Designing a minibinder against a transposase IS200-like domain

The binder covers a patch of strands and neighbouring loops, rich in arginine and lysine, on a transposase IS200-like domain-containing protein from a Dehalococcoidia bacterium. Structures and outcomes here are computed rather than measured, with every effect resting on how a prediction rates the interface.

Target sequence: MALYHVWFATKRRKWLLQGEVGEAATELIVAVAKEKNINLMECKTVVDHVHLLIAVADRTHLSKAMNLLKGATSRGLFQRFPDLKLDAGLNSFWQHRYAAKVVPETAAASVGQYIRTQWERLDRYER

Starting binder, a helical protein of 85 residues: SLIEFLEKNIDKSEEELDEVVTYAMKEGIIENDDDEDLVKFMRKVLELSKKSPKLAKLFLEFLKEQDDPLLNEIIKEAEEIVKSQ

A model of the two together, with the target as the first chain:
């Protein structure tokens, strides 16, 4: 069993994860994870990207879980907000690529806290 | 730029540098959705890593976790840099 900190962004880094779309994205990610028995420990949407803390058997299982989560939530978001496909010119809600880093179990709490406070830390690095 | 950010922090402790590298690499992946742009970014980090054994080690570790064939050649080059240090 391994823990991963995962980052992925909306297609073209569009600022979609605000208001009801952002809330729906979080809800759908959590719901799909629960439905598919994916052990999702943390989920935070931040304007144009998502942070996950996820427990899986290994890196291969991470890839399978991420494909499932991104695919199902992209479809769910376009079903709930059909204007996103037409008005924004999006054929896919998420970027294809995601970043991942293994998290030692001893660091799980601190990484979880980092994810939950993401807005505060971004301000320090960006300006 | 992310490269300037890495350079400014290159002399930090390994623990602090790990946080710096993690931030810069995930931002680089998210900002460079195009394969060519991503490879260009990663090669700039690779060049910088020649100057710092700590950066080279952390960069290589991060690259391996991505499980992305696009990065395979850069991983091999990073392994040679780490081996030479």
């Amino acid at each position: 069993m391994a823990l991963y900190h995962v980052w992925f962004a909306t297609k073209r880094r569009k600022w979609l994860l605000q208001g009801e779309v952002g809330e729906a994205a979080t809800e759908l990610i959590v719901a799909v994870a629960k439905e598919k028995n994916i052990n999702l420990m943390e989920c935070k949407t931040v304007v144009d990207h998502v942070h996950l803390l996820i427990a899986v058997a290994d890196r291969t299982h991470l890839s399978k879980a991420m494909n499932l989560l991104k695919g199902a939530t992209s479809r769910g978001l376009f079903q709930r907000f059909p204007d996103l496909k037409l008005d924004a010119g999006l054929n896919s809600f998420w970027q294809h690529r995601y970043a991942a880093k293994v998290v030692p179990e001893t660091a799980a709490a601190s990484v979880g806290q980092y994810i939950r406070t993401q807005w505060e830390r971004l301000d320090r690095y960006e300006r | 730029s992310l490269i300037e950010f890495l350079e400014k922090n290159i002399d930090k402790s390994e623990e602090e540098l790990d946080e710096v590298v993690t931030y810069a690499m995930k931002e680089g992946i998210i900002e460079n959705d195009d394969d060519e742009d991503l490879v260009k970014f990663m090669r700039k980090v690779l060049e910088l890593s020649k100057k710092s054994p700590k950066l080279a080690k952390l960069f290589l570790e991060f690259l391996k976790e991505q499980d992305d064939p696009l990065l395979n050649e850069i991983i091999k080059e990073a392994e040679e840099i780490v081996k030479s240090q």

Each trial makes one substitution in the parent, meaning the best binder so far.

Problem 1. Binder Ile30, in helix 2, rests against target Ala9, Arg13 and His49, and its backbone hydrogen-bonds to Gln95. How would affinity compare after I30A?

Solution. Predicted affinity is higher, and I30A joins the parent. Alanine keeps only the Arg13 contact and the backbone bond, suggesting that a small side chain lets the helix settle more comfortably.

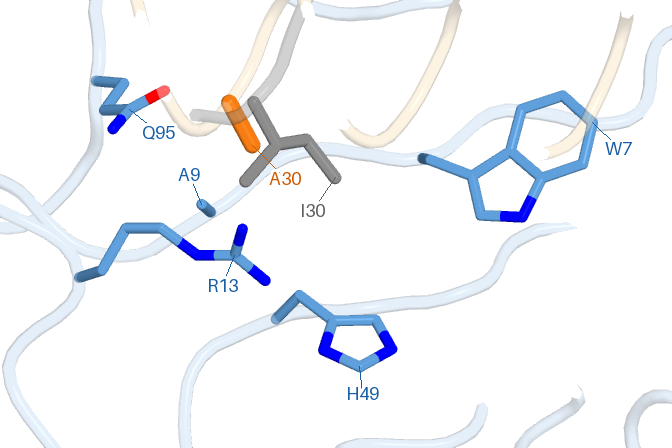
I30A near target Ala9, Arg13 and His49, with the old side chain gray, the new one orange and target residues blue. These views use one predicted model apiece and draw its polar contacts as dashes; the description keeps to bonds found in a majority of the models.

Problem 2. Binder Asp18, in helix 2, forms a salt bridge with target Lys101. What does D18S mean for binding?

Solution. Predicted binding is greatly reduced. Serine only grazes Lys101, and binder Thr22 stops resting against that lysine. The charge pair probably anchors this end of the helix.

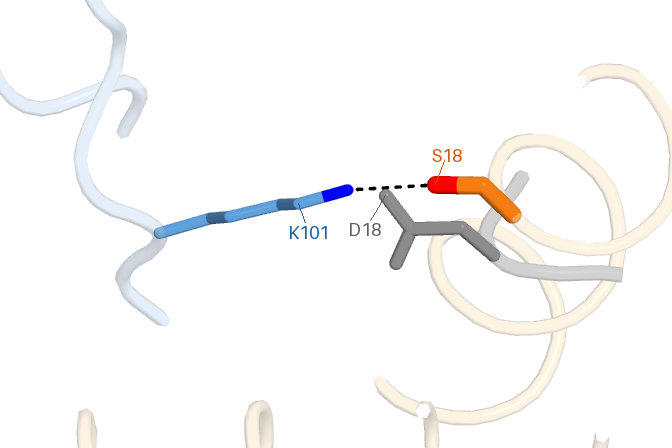
D18S beside target Lys101.

Problem 3. Binder Glu19, next along, brushes target Tyr125. Which way, if any, does E19T move binding?

Solution. The prediction shows little movement, so the parent stays. Threonine makes no lasting target contact, and binder Glu65 loses a hydrogen bond to the target's Val102 backbone. Neither interaction appears essential.

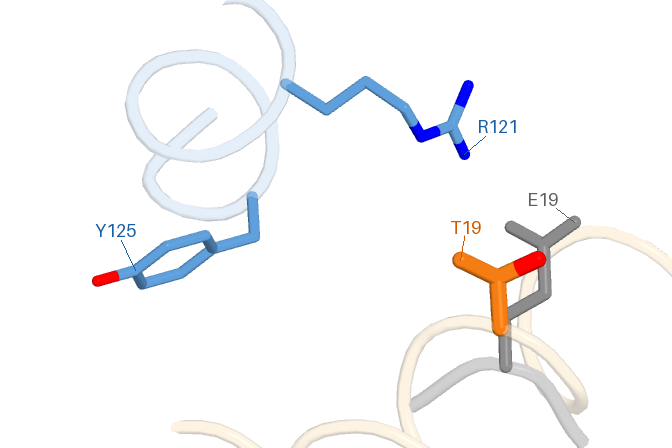
E19T near target Arg121 and Tyr125.

Problem 4. Binder Thr22, in helix 2, lies against target Trp7 and Lys101 and hydrogen-bonds to the lysine. How would a T22S version compare?

Solution. Expected affinity is comparable. Serine keeps the hydrogen bond without the packing, and binder Glu65 again loses its bond to target Val102. Threonine's methyl group seems dispensable.

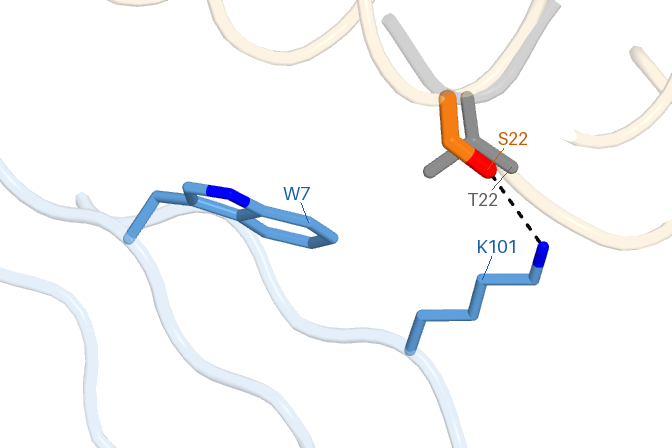
T22S beside target Trp7 and Lys101.

Problem 5. Binder Asp33, in the loop after helix 2, pairs with target Lys11, touches Gln95 and makes a backbone hydrogen bond to Arg97. What is the consequence of D33Q?

Solution. Predicted binding is enhanced, and the parent now carries I30A and D33Q. Glutamine hydrogen-bonds to the backbone of target Thr10 and Arg12 while lying against Lys11 and Gln95. Its longer reach and hydrogen-donating amide plausibly outweigh the lost salt bridge. Nearby, binder Ile29 leaves target Arg97 and takes over Ala30's backbone bond to Gln95, while binder Glu31 settles against target Arg13.

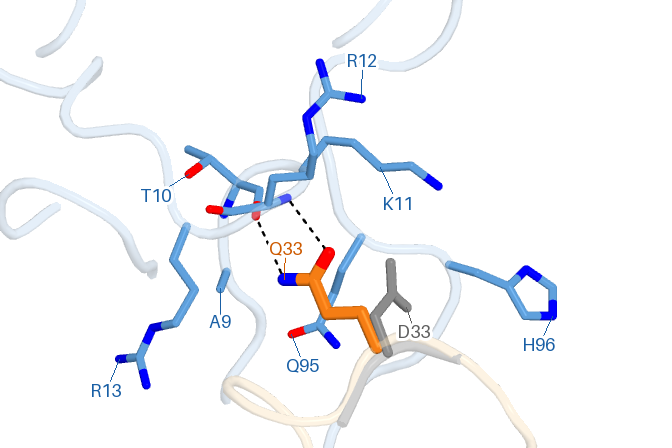
D33Q among target Thr10, Lys11, Arg12 and Gln95.

Problem 6. Binder Gln66, in helix 4, hydrogen-bonds to the backbone of target Ala100, and its own backbone bonds to Arg59. In which direction, if any, does Q66M shift binding?

Solution. Modelled binding shifts downward. Methionine retains the Arg59 bond but has no amide to offer Ala100. Binder Phe62 moves against target Ala99, apparently without making up the loss.

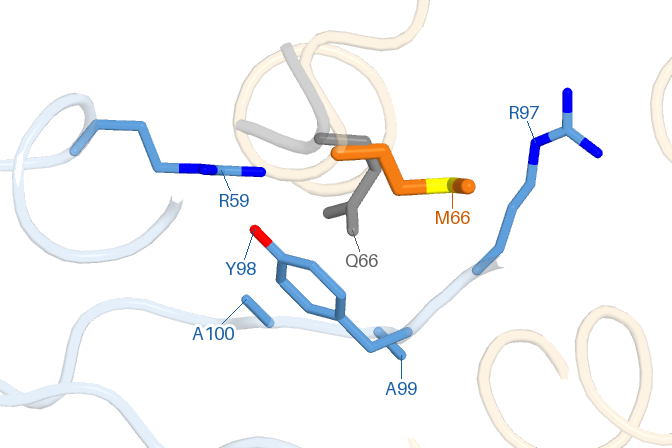
Q66M near target Arg59, Ala99 and Ala100.

Problem 7. Binder Gln33 bonds to the target backbone at Thr10 and Arg12 and touches Lys11 and Gln95. How would affinity compare with Q33R?

Solution. Predicted affinity is far lower. Arginine bonds to and leans on Arg12 but gives up the other partners, and binder residues 29 and 30 regain their earlier contacts. A long, positive side chain probably suits this basic loop poorly.

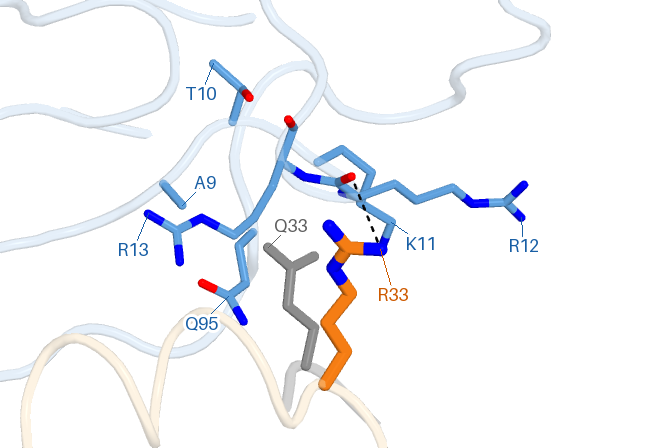
Q33R beside target Thr10, Lys11, Arg12 and Arg13.

Problem 8. Binder Tyr23, in helix 2, has no consistent target contact. What does Y23R do to binding?

Solution. Predicted binding is sharply reduced, and the variant cannot be placed reliably on the target. The parent's contacts do not explain this, although extra positive charge near a basic surface may contribute.

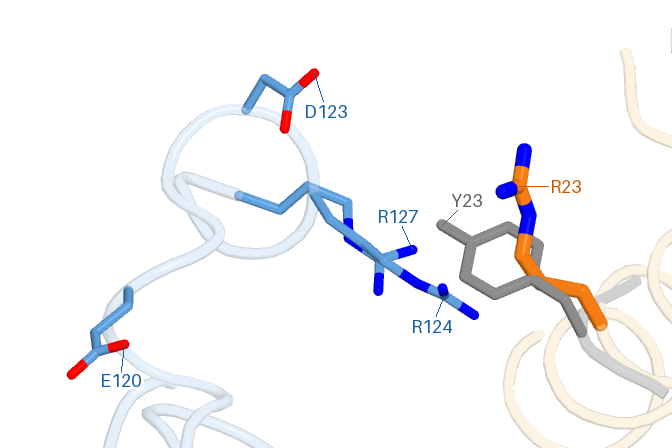
Y23R near target Glu120, Asp123, Arg124 and Arg127.

Problem 9. Binder Ile29, in helix 2, touches target Ala99 and bonds through its backbone to Gln95. Does I29V move binding up, down or neither?

Solution. Computed binding falls steeply. Valine, one carbon smaller, keeps both interactions, so the contacts leave the drop unexplained.

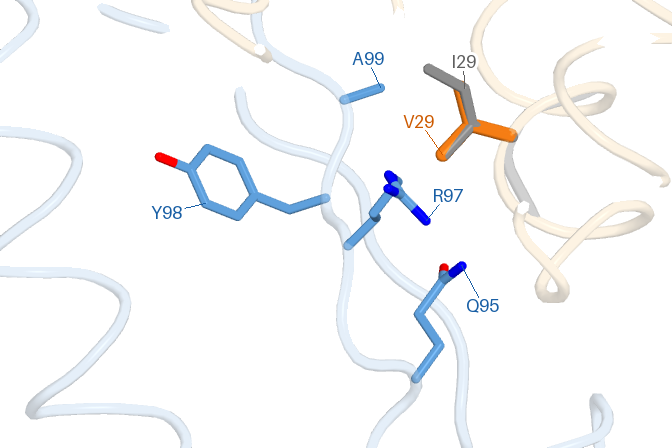
I29V near target Gln95, Arg97 and Ala99.

Problem 10. Binder Glu65, in helix 4, hydrogen-bonds to target Tyr4, lies against Tyr4 and Val102, and makes a backbone bond to Arg59. How would an E65D version compare?

Solution. Expected affinity is lower. The shorter aspartate keeps Arg59 and Val102, adding a Lys101 contact and a bond to the Val102 backbone, but loses Tyr4. Contacts around binder residues 29 to 33 also rearrange, with Gln33 releasing target Thr10. Either loss could contribute.

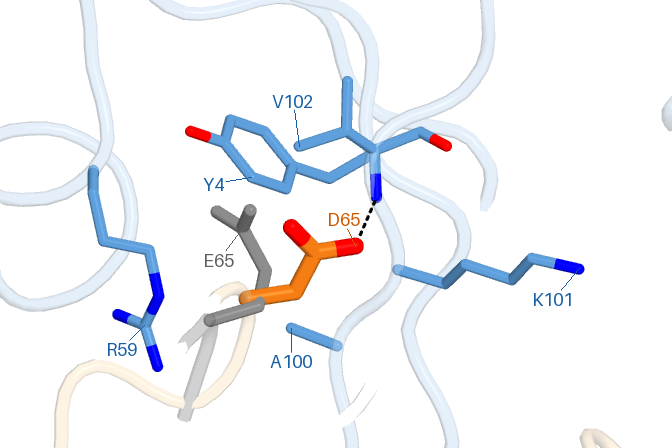
E65D among target Tyr4, Arg59, Lys101 and Val102.

Problem 11. Binder Asp35, in helix 3, forms a salt bridge with target Arg97. What follows for binding from D35G?

Solution. Predicted binding is much reduced, with no dependable bound arrangement. Glycine removes the charge and may also loosen the helix, and this trial cannot separate those effects.

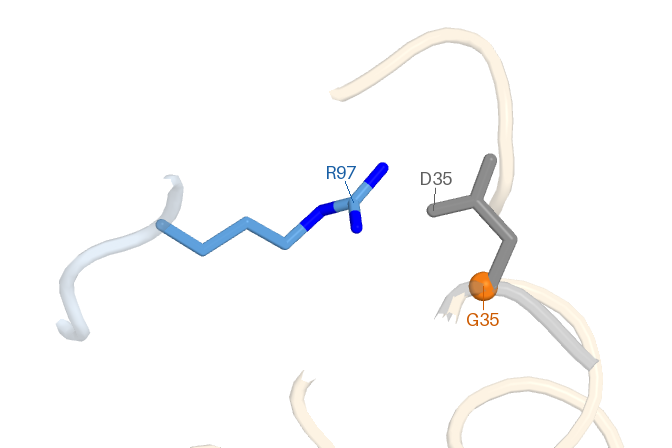
D35G near target Arg97, with the variant laid onto the parent's pose.

Problem 12. Binder Phe62, in helix 4, lightly touches target Ala99 and Ala100. Which way, if any, does F62V take binding?

Solution. Modelled binding deteriorates. Valine has no persistent target contact. The aromatic ring may fill space at the interface or support the binder's fold.

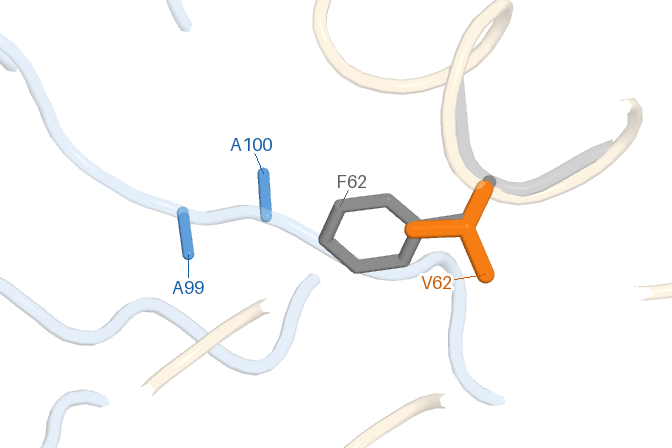
F62V near target Ala99 and Ala100.

Problem 13. Binder Leu2, in helix 1, makes no regular contact with the target. How would affinity compare after L2W?

Solution. Predicted affinity is roughly unchanged. Tryptophan also stays clear of the target. Binder Glu19 and Val20 gain contacts with target Tyr125, and binder Tyr23 with target Leu122, but these seem to add little.

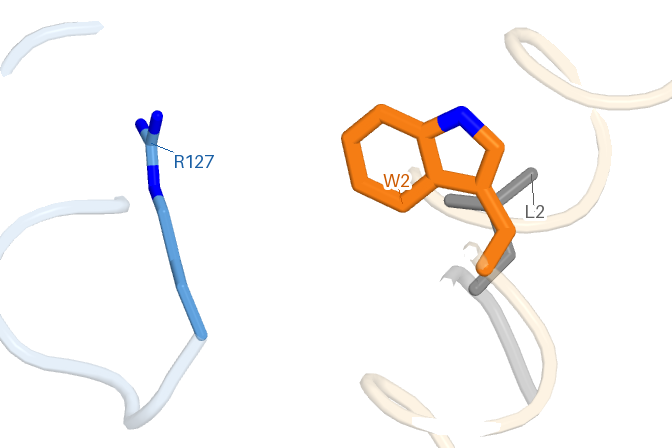
L2W with target Arg127.

Problem 14. Binder Ala30 sits against target Arg13. What is the effect of A30V on binding?

Solution. Predicted binding is reduced, even though valine adds a contact with target Ala9. Alanine has now outperformed both isoleucine and valine, which suggests that a branched side chain crowds this spot.

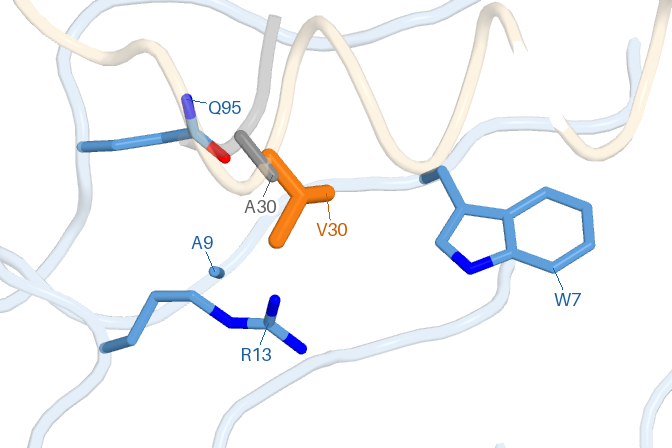
A30V near target Trp7, Ala9 and Arg13.

Problem 15. Binder Lys26, in helix 2, lies against target Trp7. Does K26R push binding in either direction?

Solution. No clear shift is predicted. Arginine keeps the Trp7 contact, while binder Glu31 eases away from target Arg13. Either long, positive side chain seems able to cover the aromatic ring.

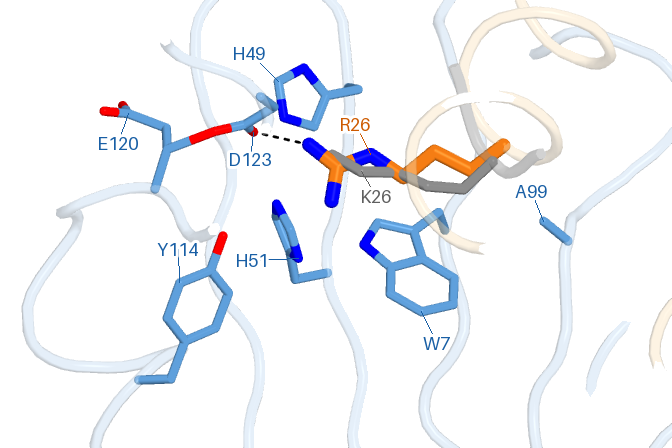
K26R near target Trp7, His49 and His51.

Problem 16. Binder Glu65 touches target Tyr4 and Val102 and hydrogen-bonds to Tyr4 and Arg59. How would an E65V version compare?

Solution. Expected affinity is similar. Valine nestles against Tyr4, Ala100 and Val102 and keeps the backbone bond to Arg59. Considered alongside aspartate, this suggests that touching Tyr4 matters more than carrying a negative charge.

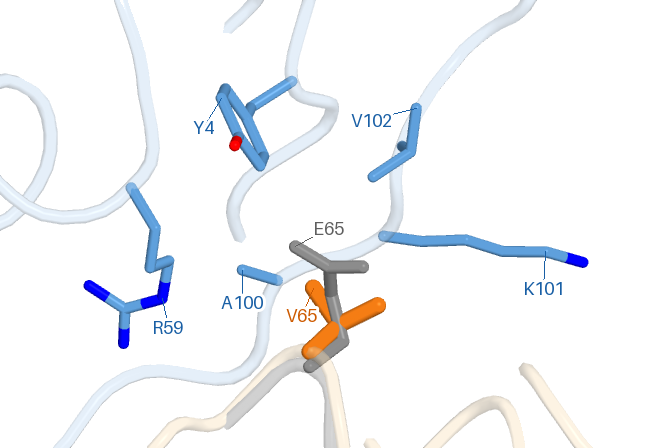
E65V among target Tyr4, Ala100 and Val102.

Problem 17. Binder Glu27, in helix 2, forms a salt bridge with target Arg13. What does E27K mean for binding?

Solution. Predicted binding is greatly reduced. Lysine puts positive charge beside Arg13, and binder Glu31 stops resting on that arginine. Target Glu126 now pairs with the lysine and touches binder Tyr23, but this probably cannot offset turning attraction into repulsion.

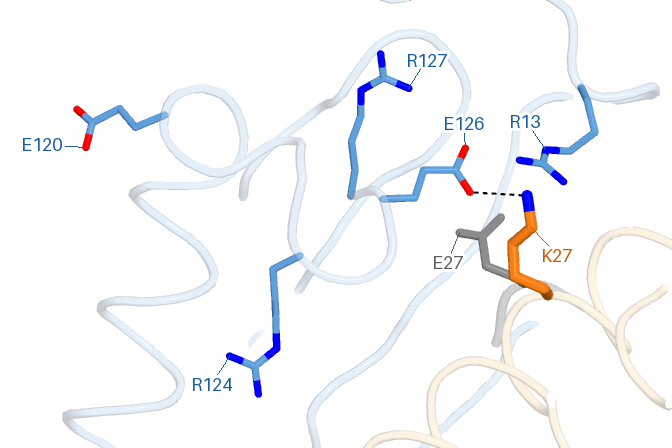
E27K near target Arg13 and Glu126.

Problem 18. Binder Leu2 has no sustained target contact. In which direction, if any, does L2M move binding?

Solution. Computed binding stays about level. Methionine makes no sustained contact either, and binder Glu31 loses its packing against target Arg13. This position appears tolerant of different hydrophobic side chains.

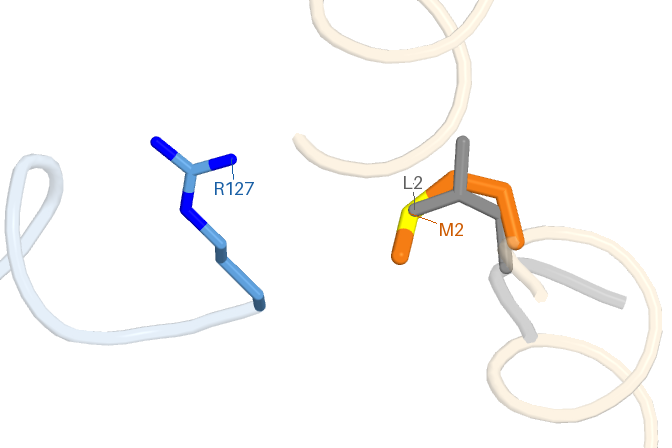
L2M with target Arg127.

The best design carries I30A and D33Q. Its predicted binding is far better than that of the starting binder, and its interface is modelled with confidence.

Final binder: SLIEFLEKNIDKSEEELDEVVTYAMKEGIAENQDDEDLVKFMRKVLELSKKSPKLAKLFLEFLKEQDDPLLNEIIKEAEEIVKSQ

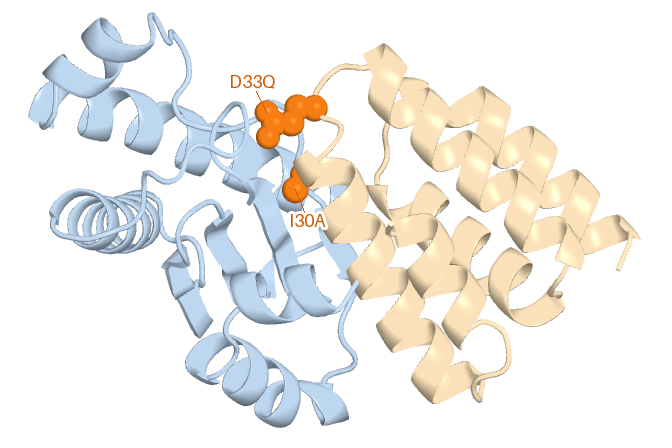
The final complex, with the target pale blue, the binder pale orange and the side chains that differ from the start as orange spheres.

The predictions favor a binder that meets this target's positive charges with acids: Asp18 for target Lys101, Glu27 for target Arg13 and Asp35 for target Arg97. Binder Glu31 and Asp68 also pair with those arginines, although neither is tested. Where the target offers backbone partners, glutamine is favored, at binder position 33 for Thr10 and Arg12 and at 66 for Ala100.

Size matters too. The predictions prefer a small alanine at binder position 30, but isoleucine at 29 and phenylalanine at 62 over the smaller valine. Position 65 accepts glutamate or valine, both touching target Tyr4, and the substitutions tried at 2, 19, 22 and 26 make little difference. The computed results argue against removing the acids at 18, 27 or 35, introducing positive charge at 23, 27 or 33, placing branched residues at 30, shortening Glu65 to aspartate, or trading the amide at 66 for methionine.